# Swapping residues in a minibinder against a KTSC domain-containing protein

The target is a KTSC domain-containing protein from Candidatus Berkelbacteria, possibly just one domain of it.

Target sequence: MEETKQEVGERIRVLASFAPHKILIHFFNWRNRNYRVDTANLFHIEKSNNRSFYHFAVSAAGNDYQIVFNPTTLEWYLRDIVNR

Starting minibinder: QEKEFLKIAIRFLVQAKRILKNSDDPEIKKAAKLARKDAKEAIKEALSESNLEELMKLAFAAADENSPNSDSLFDVSNFSKEEVKEALEEAKKQ

Co-folded model of the target and the binder:
Amino acid sequence: MEETKQEVGERIRVLASFAPHKILIHFFNWRNRNYRVDTANLFHIEKSNNRSFYHFAVSAAGNDYQIVFNPTTLEWYLRDIVNR
Amino acid sequence: QEKEFLKIAIRFLVQAKRILKNSDDPEIKKAAKLARKDAKEAIKEALSESNLEELMKLAFAAADENSPNSDSLFDVSNFSKEEVKEALEEAKKQ
């Protein structure tokens, strides 16, 4: 009935490729488990104090994830999980 | 912005090469081959618009950025100048 949302805020590791003018996300590793990504869409670029954060909506293993990429530090974070 | 994307492409290329060397998982290796191909194409475009010396400076900056060390297969924080040089030369040959 109702989707559940789990806030996480943990650093993750991501295997991605840089295709023409977009980033493709292939796998992410969270809590020592690899998740194969079915879809990934950049839906928002957050700009604050001359920094940009790239927000992706990611689908894997039947759930939706919000993943954030910081291109200055090259760090990836799992922000939210939305269980379906 | 263009320098930031080049740093990303170089790091993704080095990550992909390390994954291909160290992983036995065929799905991860398939994704790493795609990541390697895409990163080479992005770097090759940058090489056609800039001289190699400028790209080497940007690549060394990407290699020196502060990142946590990790044994993770996906983490490539401490790649060497030689890995960067090999990656750029490999992309140029395409």
């Amino acid at each position: 009935m109702e989707e559940t949302k789990q806030e996480v805020g943990e650093r993750i590791r991501v295997l991605a490729s840089f295709a023409p003018h977009k980033i493709l996300i292939h796998f992410f590793n969270w809590r020592n488990r690899n998740y194969r990504v079915d879809t990934a869409n950049l839906f928002h670029i957050e700009k604050s104090n001359n920094r940009s954060f790239y927000h992706f909506a990611v689908s894997a293993a039947g759930n939706d994830y919000q993943i954030v990429f910081n291109p200055t530090t090259l760090e990836w974070y799992l922000r939210d999980i939305v269980n379906r | 912005q263009e320098k930031e994307f080049l740093k990303i492409a170089i790091r993704f290329l080095v990550q992909a090469k390390r994954i291909l060397k160290n992983s036995d998982d065929p799905e991860i290796k398939k994704a790493a081959k795609l990541a390697r191909k895409d990163a080479k194409e992005a770097i090759k475009e940058a090489l056609s618009e800039s001289n190699l010396e400028e790209l080497m400076k940007l690549a060394f900056a990407a290699a020196d950025e502060n990142s946590p060390n990790s044994d993770s297969l996906f983490d490539v924080s401490n790649f060497s100048k030689e890995e960067v040089k090999e990656a750029l030369e490999e992309a140029k040959k395409q």

All structures and binding outcomes here are computed predictions, with no measurements behind them.

## Trial 1: E27I and D75H

The starting design is the incumbent, the best so far. Its Glu27, on helix 2, forms a salt bridge with target Arg36, and its loop residue Asp75 forms another with target Arg13. With E27I and D75H, the modelled complex seems far more loosely bound, so neither is kept. No reliable pose emerges. Removing both acids facing these arginines may cost too much charge complementarity.

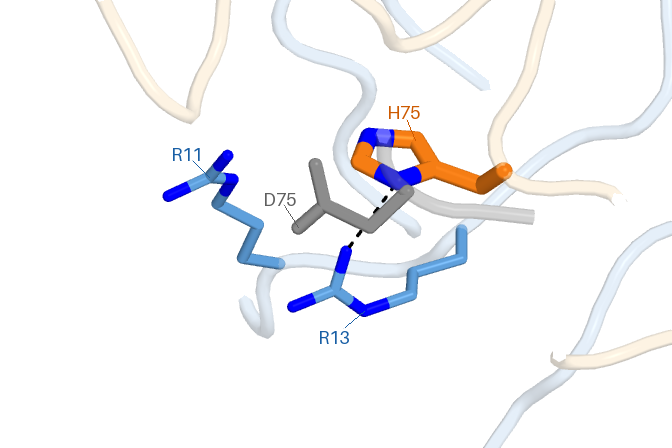
D75H near target Arg11 and Arg13, with the old side chain gray, the new one orange and target residues blue. In every panel, a dashed line is a polar contact in that particular model; some don't hold up in repeat predictions, and the text doesn't count them.

## Trial 2: F5L and F12L

On binder helix 1, Phe5 rests against target Phe18, and Phe12 covers target Ala16, Ser17 and Phe18. The predicted effect of the two leucines on binding is detrimental, and the incumbent stays. The variant cannot be placed with confidence. Leucine is hydrophobic too, but may cover this strand less well than a flat ring.

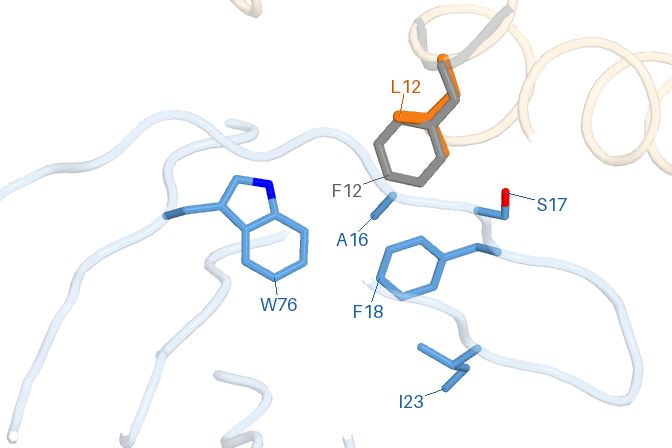
F12L beside target Ala16, Ser17, Phe18 and Trp76.

## Trial 3: P68Y and F74Y

In the binder's loop, Pro68 has no lasting target contact, while Phe74 nestles among target Arg13, Val14, Leu15, Phe27, Phe28, Asn29 and Asn34. Introducing both tyrosines lowers predicted affinity, and they are dropped. The pose is uncertain. A hydroxyl may not fit the crowded site, or the loop may need proline's rigidity.

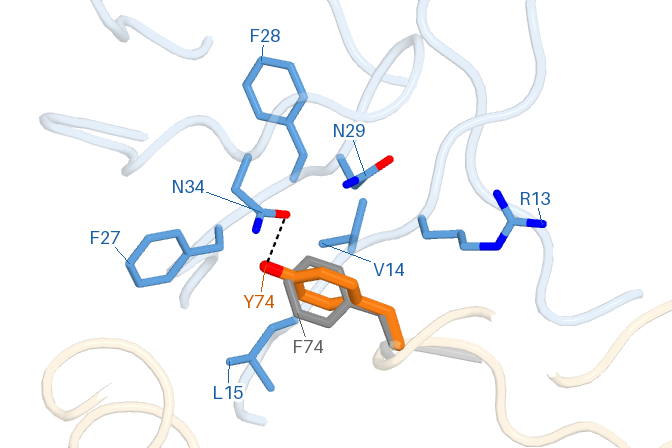
F74Y among target Arg13, Leu15, Phe27 and Asn34.

## Trial 4: E4Q and A32Q

Binder Glu4, on helix 1, leans on target Pro71, and Ala32, on helix 2, only grazes target Leu15. Computed binding for the double-glutamine variant shows a loss relative to the incumbent, which stands. There is no dependable pose, and these modest contacts do not explain the loss.

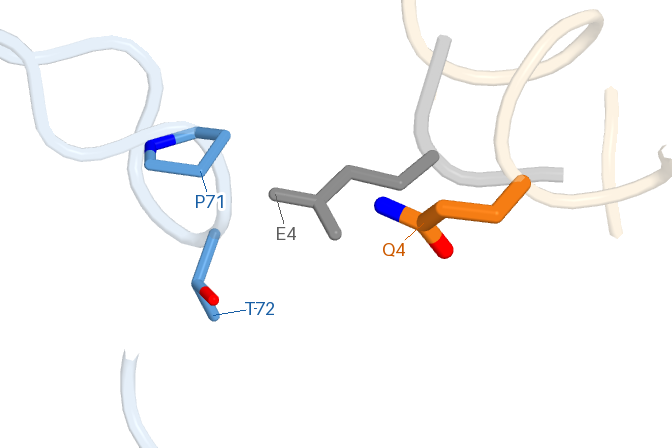
E4Q next to target Pro71 and Thr72.

## Trial 5: R11Y and F12Y

On binder helix 1, Arg11 lies against target Leu74, and Phe12 against target Ala16, Ser17 and Phe18. With R11Y and F12Y, the modelled complex seems more tightly bound, and this variant becomes the incumbent.

Tyr11 keeps the leucine contact. Tyr12 gives up Ser17 but still covers Ala16 and Phe18, and gains a hydrogen bond to target Trp76. Binder Ile28 also reaches target Asn34, and binder Ala42 reaches target Pro20. A ring that both packs and hydrogen-bonds is a plausible source of the gain, though the swaps are not separated.

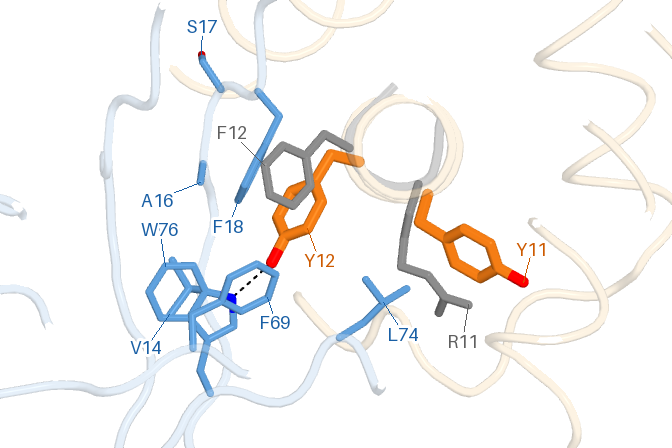
F12Y and R11Y with target Ala16, Phe18, Leu74 and Trp76.

## Trial 6: E4Q and A31V

Binder Glu4 touches target Pro71, and Ala31, on helix 2, sits against target His26 and Phe27. The swaps' computed effect on binding is unfavorable, and both are discarded. Gln4 retains the proline contact and Val31 adds target Leu15, but binder Asp75 loses its salt bridge to target Arg13. The branched valine may nudge the binder out of register.

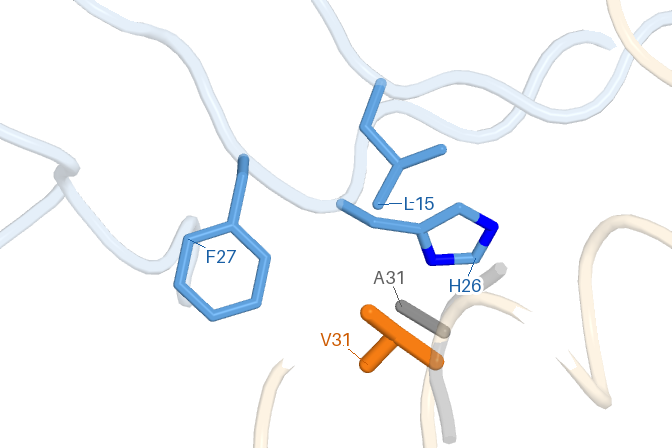
A31V against target Leu15, His26 and Phe27.

## Trial 7: I8W and A32N

Binder Ile8, on helix 1, fills a hydrophobic patch of target Phe18, Phe69, Pro71 and Leu74, while Ala32 skims target Leu15. Introducing I8W and A32N sharply lowers predicted affinity, so the incumbent holds. No trustworthy pose results. Tryptophan may be too bulky for the patch, and asparagine is a poor helix former.

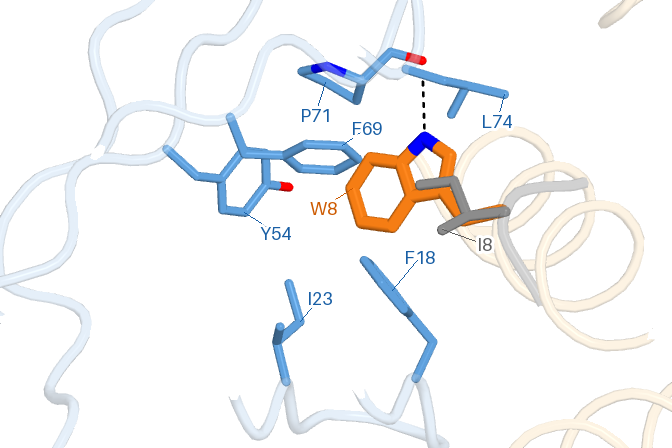
I8W amid target Phe18, Phe69, Pro71 and Leu74.

## Trial 8: I8Y and I28V

Binder Ile8 occupies that same patch, and Ile28, on helix 2, contacts target Phe27 and Asn34. For the I8Y and I28V variant, predicted binding falls far below the incumbent's, and neither swap survives. The placement is unresolved. Tyrosine may force a polar ring into nonpolar surroundings, while valine offers less packing surface.

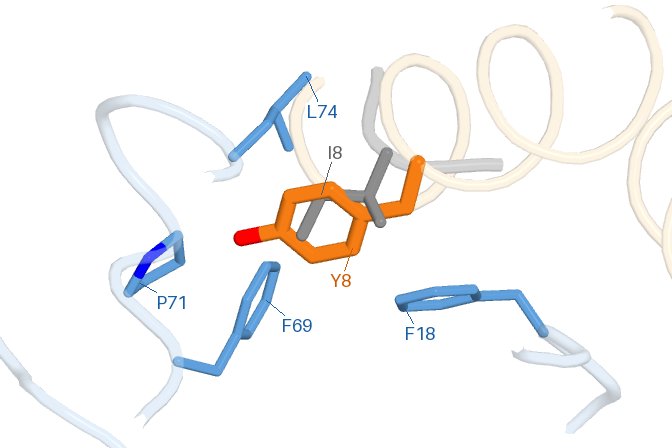
I8Y facing target Phe18, Phe69, Pro71 and Leu74.

## Trial 9: I8F and A32G

The swaps replace binder Ile8, in the patch around target Phe69, and Ala32, at the edge of target Leu15. With them, the modelled complex seems more loosely bound, and they are set aside.

Phe8 keeps all of isoleucine's partners, and Gly32 still brushes Leu15. Binder Ser70 gains a hydrogen bond to target Arg13, and binder Ser72 packs against that arginine. The contacts do not explain the loss; the ring may fit less comfortably, or glycine may destabilize helix 2.

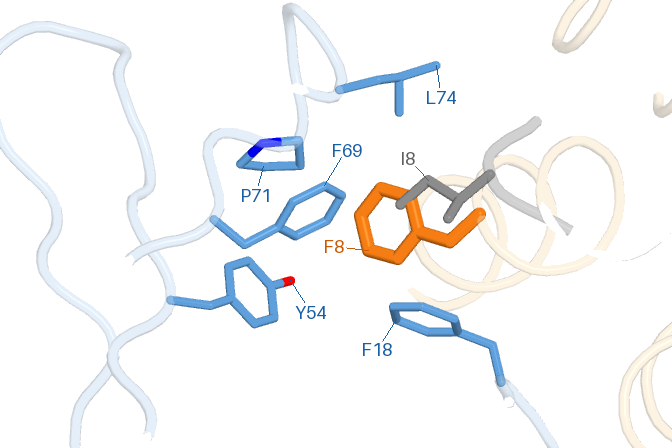
I8F with target Phe18, Tyr54, Phe69, Pro71 and Leu74.

## Trial 10: I28T and A31Y

Binder Ile28 meets target Phe27 and Asn34, and Ala31, a turn along, meets target His26 and Phe27. The predicted effect of the pair on binding is strongly detrimental, leaving the incumbent in place. The model finds no convincing pose. Threonine weakens a hydrophobic contact, and tyrosine probably lacks room where the helix runs close to the target.

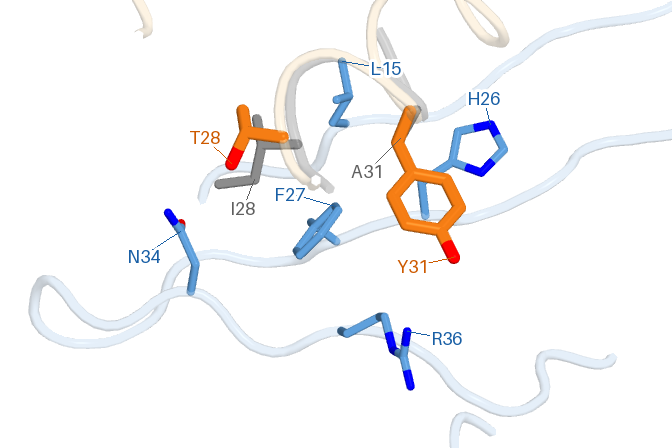
A31Y and I28T near target Leu15, His26, Phe27 and Asn34.

## Trial 11: Y11R and D71N

Binder Tyr11 rests on target Leu74, and the binder's loop residue Asp71 has no persistent target contact. Introducing Y11R and D71N raises predicted affinity, and both pass into the new incumbent.

The restored Arg11 still touches Leu74, and Asn71 makes no stable contact. Binder Ser72 gains a contact with target Arg13, while binder Ile28 loses target Asn34. These shifts offer no clear explanation, but Tyr11 is evidently not needed to stay ahead of the start.

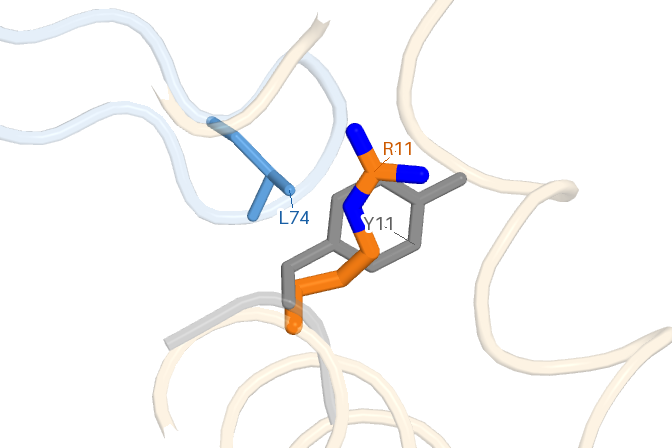
Y11R beside target Leu74.

## Trial 12: I28V, A42W and A62Y

On binder helix 2, Ile28 touches target Phe27, and Ala42 touches target Ala19 and Pro20. In the binder's loop, Ala62 lightly brushes target Thr72 and Leu74. Computed binding for the triple variant shows a large loss, and the incumbent remains.

Val28 keeps Phe27, Trp42 adds target Phe18, and Tyr62 packs on Thr72 and Leu74, hydrogen-bonding to the Thr72 backbone. However, binder Glu4 loses target Pro71, and binder Phe74 loses target Phe28. The large rings may gain local contacts while prying others apart.

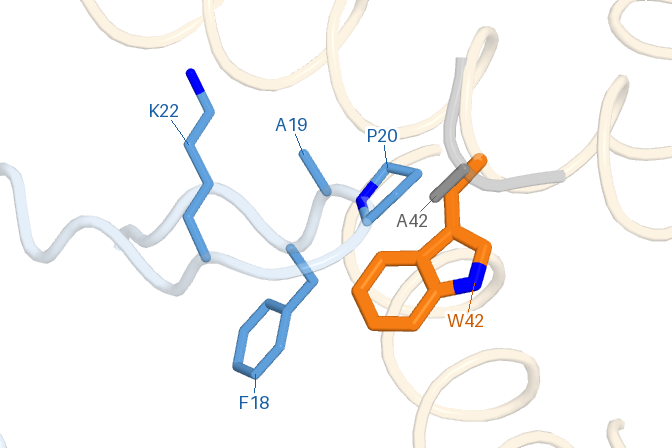
A42W over target Phe18, Ala19, Pro20 and Lys22.

## Trial 13: D38Q, A42I and F74Y

Binder Asp38, on helix 2, hydrogen-bonds to target Ser17 and touches target Ala19. Binder Ala42 adjoins target Ala19 and Pro20, and Phe74 fills the site around target Leu15 and Phe27. With all three swaps, the modelled complex seems much more loosely bound, and none is retained. No clear pose forms. Each swap enlarges a side chain already in contact, so crowding is plausible.

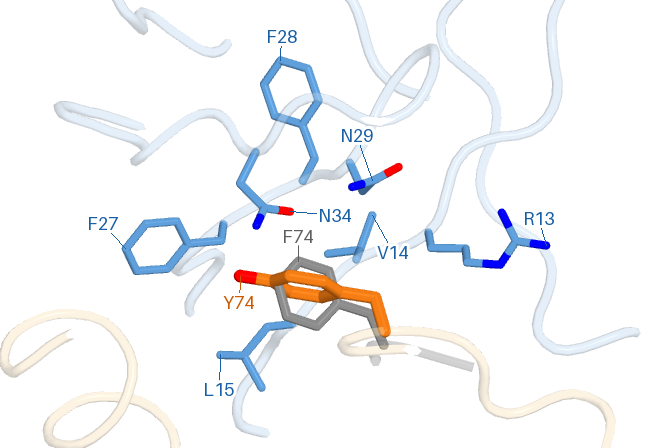
F74Y surrounded by target Arg13, Val14, Leu15, Phe27 and Phe28.

## Trial 14: R11H and D75K

Binder Arg11 lies on target Leu74, and binder Asp75 pairs with target Arg13. The computed effect of these swaps on binding is highly unfavorable, so the incumbent continues.

His11 keeps the leucine contact, but Lys75 hardly reaches Arg13. Binder Ile8, Ser72 and Phe74 lose target Pro71, Arg13 and Val14 respectively, although binder Lys7 gains target Leu74 and Ile28 regains target Asn34. Replacing a salt bridge with like charges probably unsettles the loop.

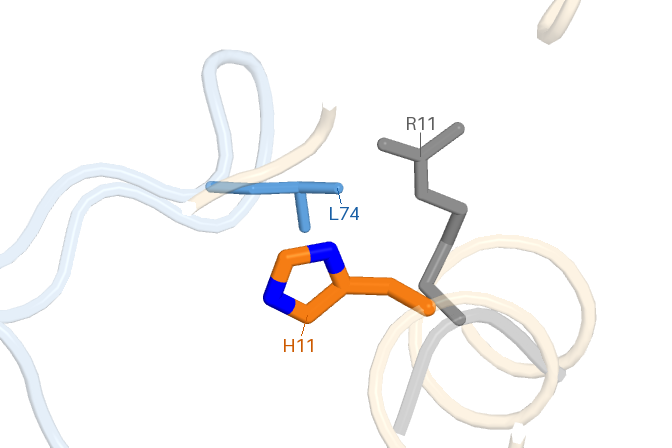
R11H next to target Leu74.

## Trial 15: Y12F and S70E

Binder Tyr12 covers target Ala16 and Phe18 and hydrogen-bonds to target Trp76, while the binder's loop residue Ser70 grazes target Arg13. Introducing Y12F and S70E greatly lowers predicted affinity, and both are rejected.

Phe12 regains target Ser17 but cannot make the hydrogen bond, and Glu70 finds no steady partner. Binder Ile8 loses target Pro71 and Leu74, and binder Phe74 loses target Phe28, though Ile28 picks up target Asn34. The hydroxyl may help seat helix 1, but S70E could share the blame.

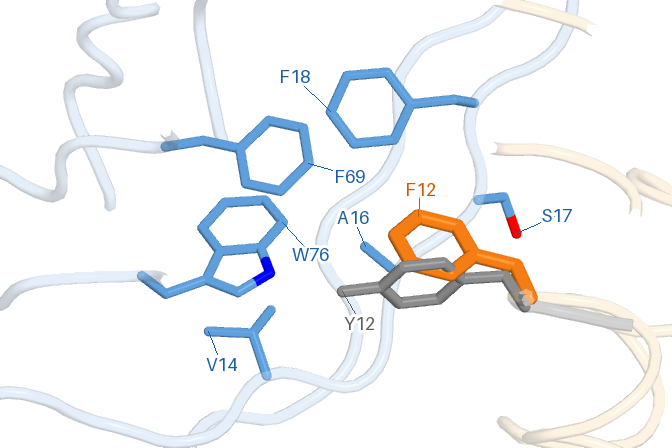
Y12F with target Ala16, Ser17, Phe18 and Trp76.

## Trial 16: E27D, L34V and S72T

Binder Glu27 forms a salt bridge with target Arg36, Leu34 on helix 2 touches target His26, and the loop's Ser72 touches target Arg13. Predicted binding for this variant is roughly at parity with the incumbent, which is retained.

Val34 keeps His26, but Asp27 only skims target Phe27 and Arg36, Thr72 only skims Arg13, and binder Glu4 loses target Pro71. These contacts, including the Arg36 salt bridge, appear dispensable.

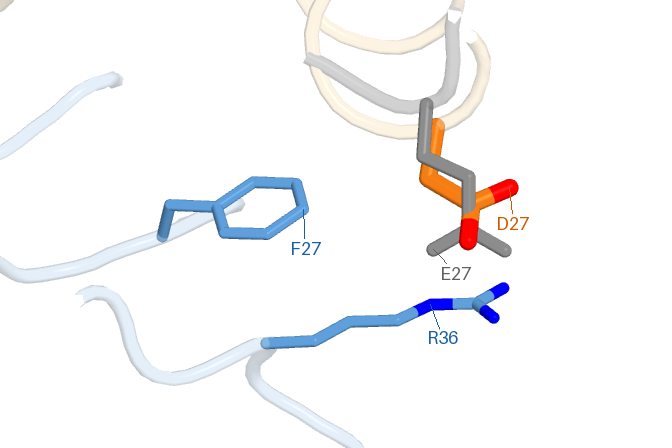
E27D near target Phe27 and Arg36.

## Trial 17: A9G and E27V

Binder Ala9, on helix 1, makes glancing contact with target Phe18, and binder Glu27 pairs with target Arg36. With A9G and E27V, the modelled complex seems far more loosely bound, and the incumbent is unchanged. The pose is unreliable. Since trial 16 tolerates losing the salt bridge, likelier causes are losing the acid altogether, or glycine and valine weakening their helices.

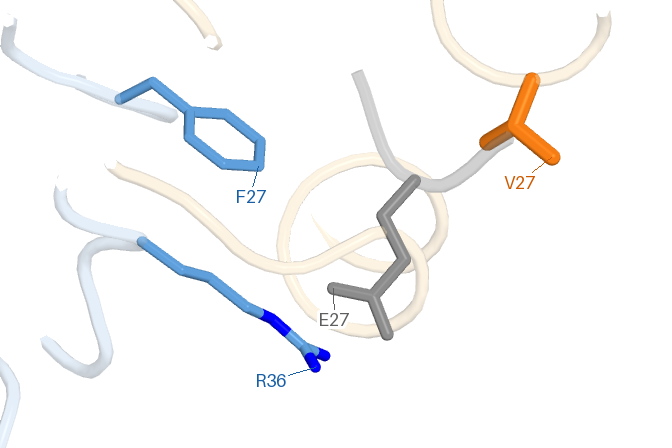
E27V laid onto the earlier design's pose, near target Phe27 and Arg36.

## Trial 18: E4I, I8A and Y12F

Along binder helix 1, Glu4 touches target Pro71, Ile8 fills the hydrophobic patch, and Tyr12 hydrogen-bonds to target Trp76. The predicted effect of the three swaps on binding is severely detrimental, and none carries forward.

Ile4 keeps Pro71, but Ala8 retains only faint contact with target Phe18 and Leu74. Phe12 adds target Ser17 and Phe69 while losing the hydrogen bond, and binder Ala42 loses target Pro20. An underfilled patch and the missing hydroxyl may both contribute.

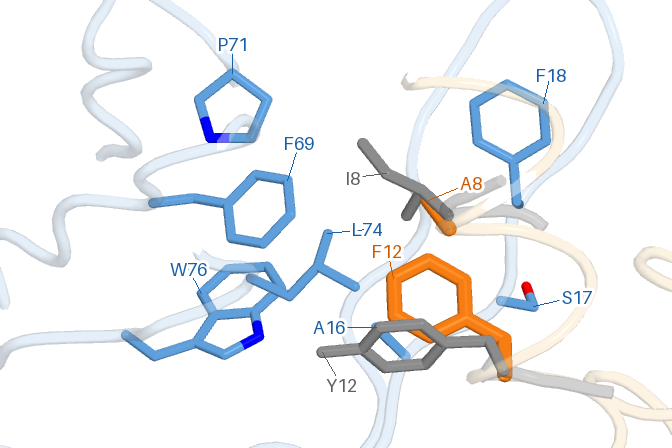
Y12F and I8A with target Phe18, Phe69, Pro71, Leu74 and Trp76.

## Trial 19: A39N, A42S and A62Q

On binder helix 2, Ala39 brushes target Phe18, and Ala42 rests on target Ala19 and Pro20. Binder Ala62 skims target Thr72 and Leu74. Introducing A39N, A42S and A62Q raises predicted affinity, and all three enter the incumbent.

Asn39 hydrogen-bonds to the backbone of target Ala16 and Phe18, and Ser42 to that of Phe18. Gln62 has no lasting contact, and binder Ser72 loses target Arg13. Compact polar side chains probably satisfy exposed backbone groups along this strand, though no swap is tested alone.

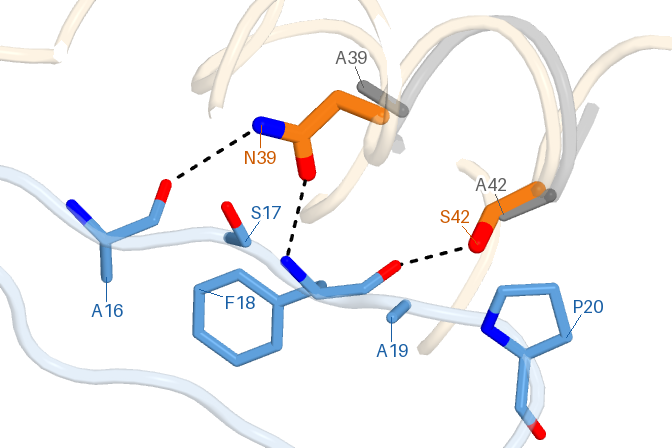
A42S and A39N along target Ala16, Ser17, Phe18, Ala19 and Pro20.

## The resulting design

The best design, from trial 19, carries F12Y, A39N, A42S, A62Q and D71N. It is predicted to bind far better than the start, with a confidently modelled interface.

Final sequence: QEKEFLKIAIRYLVQAKRILKNSDDPEIKKAAKLARKDNKESIKEALSESNLEELMKLAFAQADENSPNSNSLFDVSNFSKEEVKEALEEAKKQ

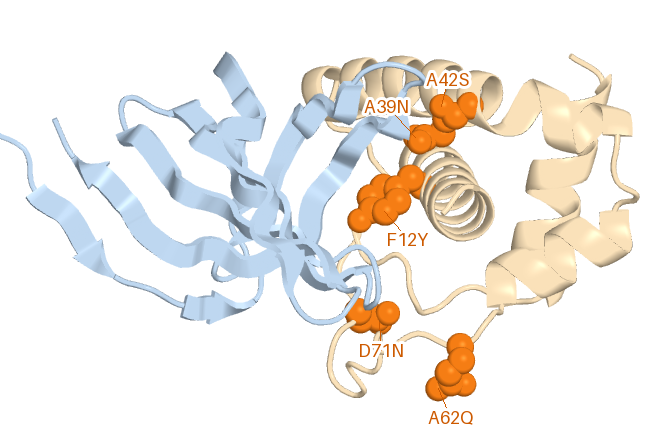
The whole final complex, with the target pale blue, the binder pale orange and side chains that differ from the start as orange spheres.

## What this target wants from a binder

Every trial combines swaps, so preferences at single positions are inferred.

On binder helix 1, the predictions favor isoleucine at position 8, in the patch of target Phe18, Phe69, Pro71 and Leu74. They favor aromatic rings at 5 and 12, with Tyr12 hydrogen-bonding to target Trp76. Binder Gln15, never varied, hydrogen-bonds to the backbone of target Val14.

On helix 2, they favor Ile28 and a small Ala31 against target Phe27, then the compact polar Asp38, Asn39 and Ser42 along the target strand from Ala16 to Ala19. An acid at binder position 27 seems the safer choice, although the final model lacks its salt bridge.

In the binder's loop, they favor Phe74 in the site around target Leu15 and Phe27, and Asp75 opposite target Arg13.

The predictions disfavor variants with rings or alanine at binder position 8, larger residues at 31, bulky hydrophobics at 42, tyrosine at 74, histidine or lysine at 75, or new glycines in the helices. Extra local contacts do not ensure better predicted binding, especially when established ones slip.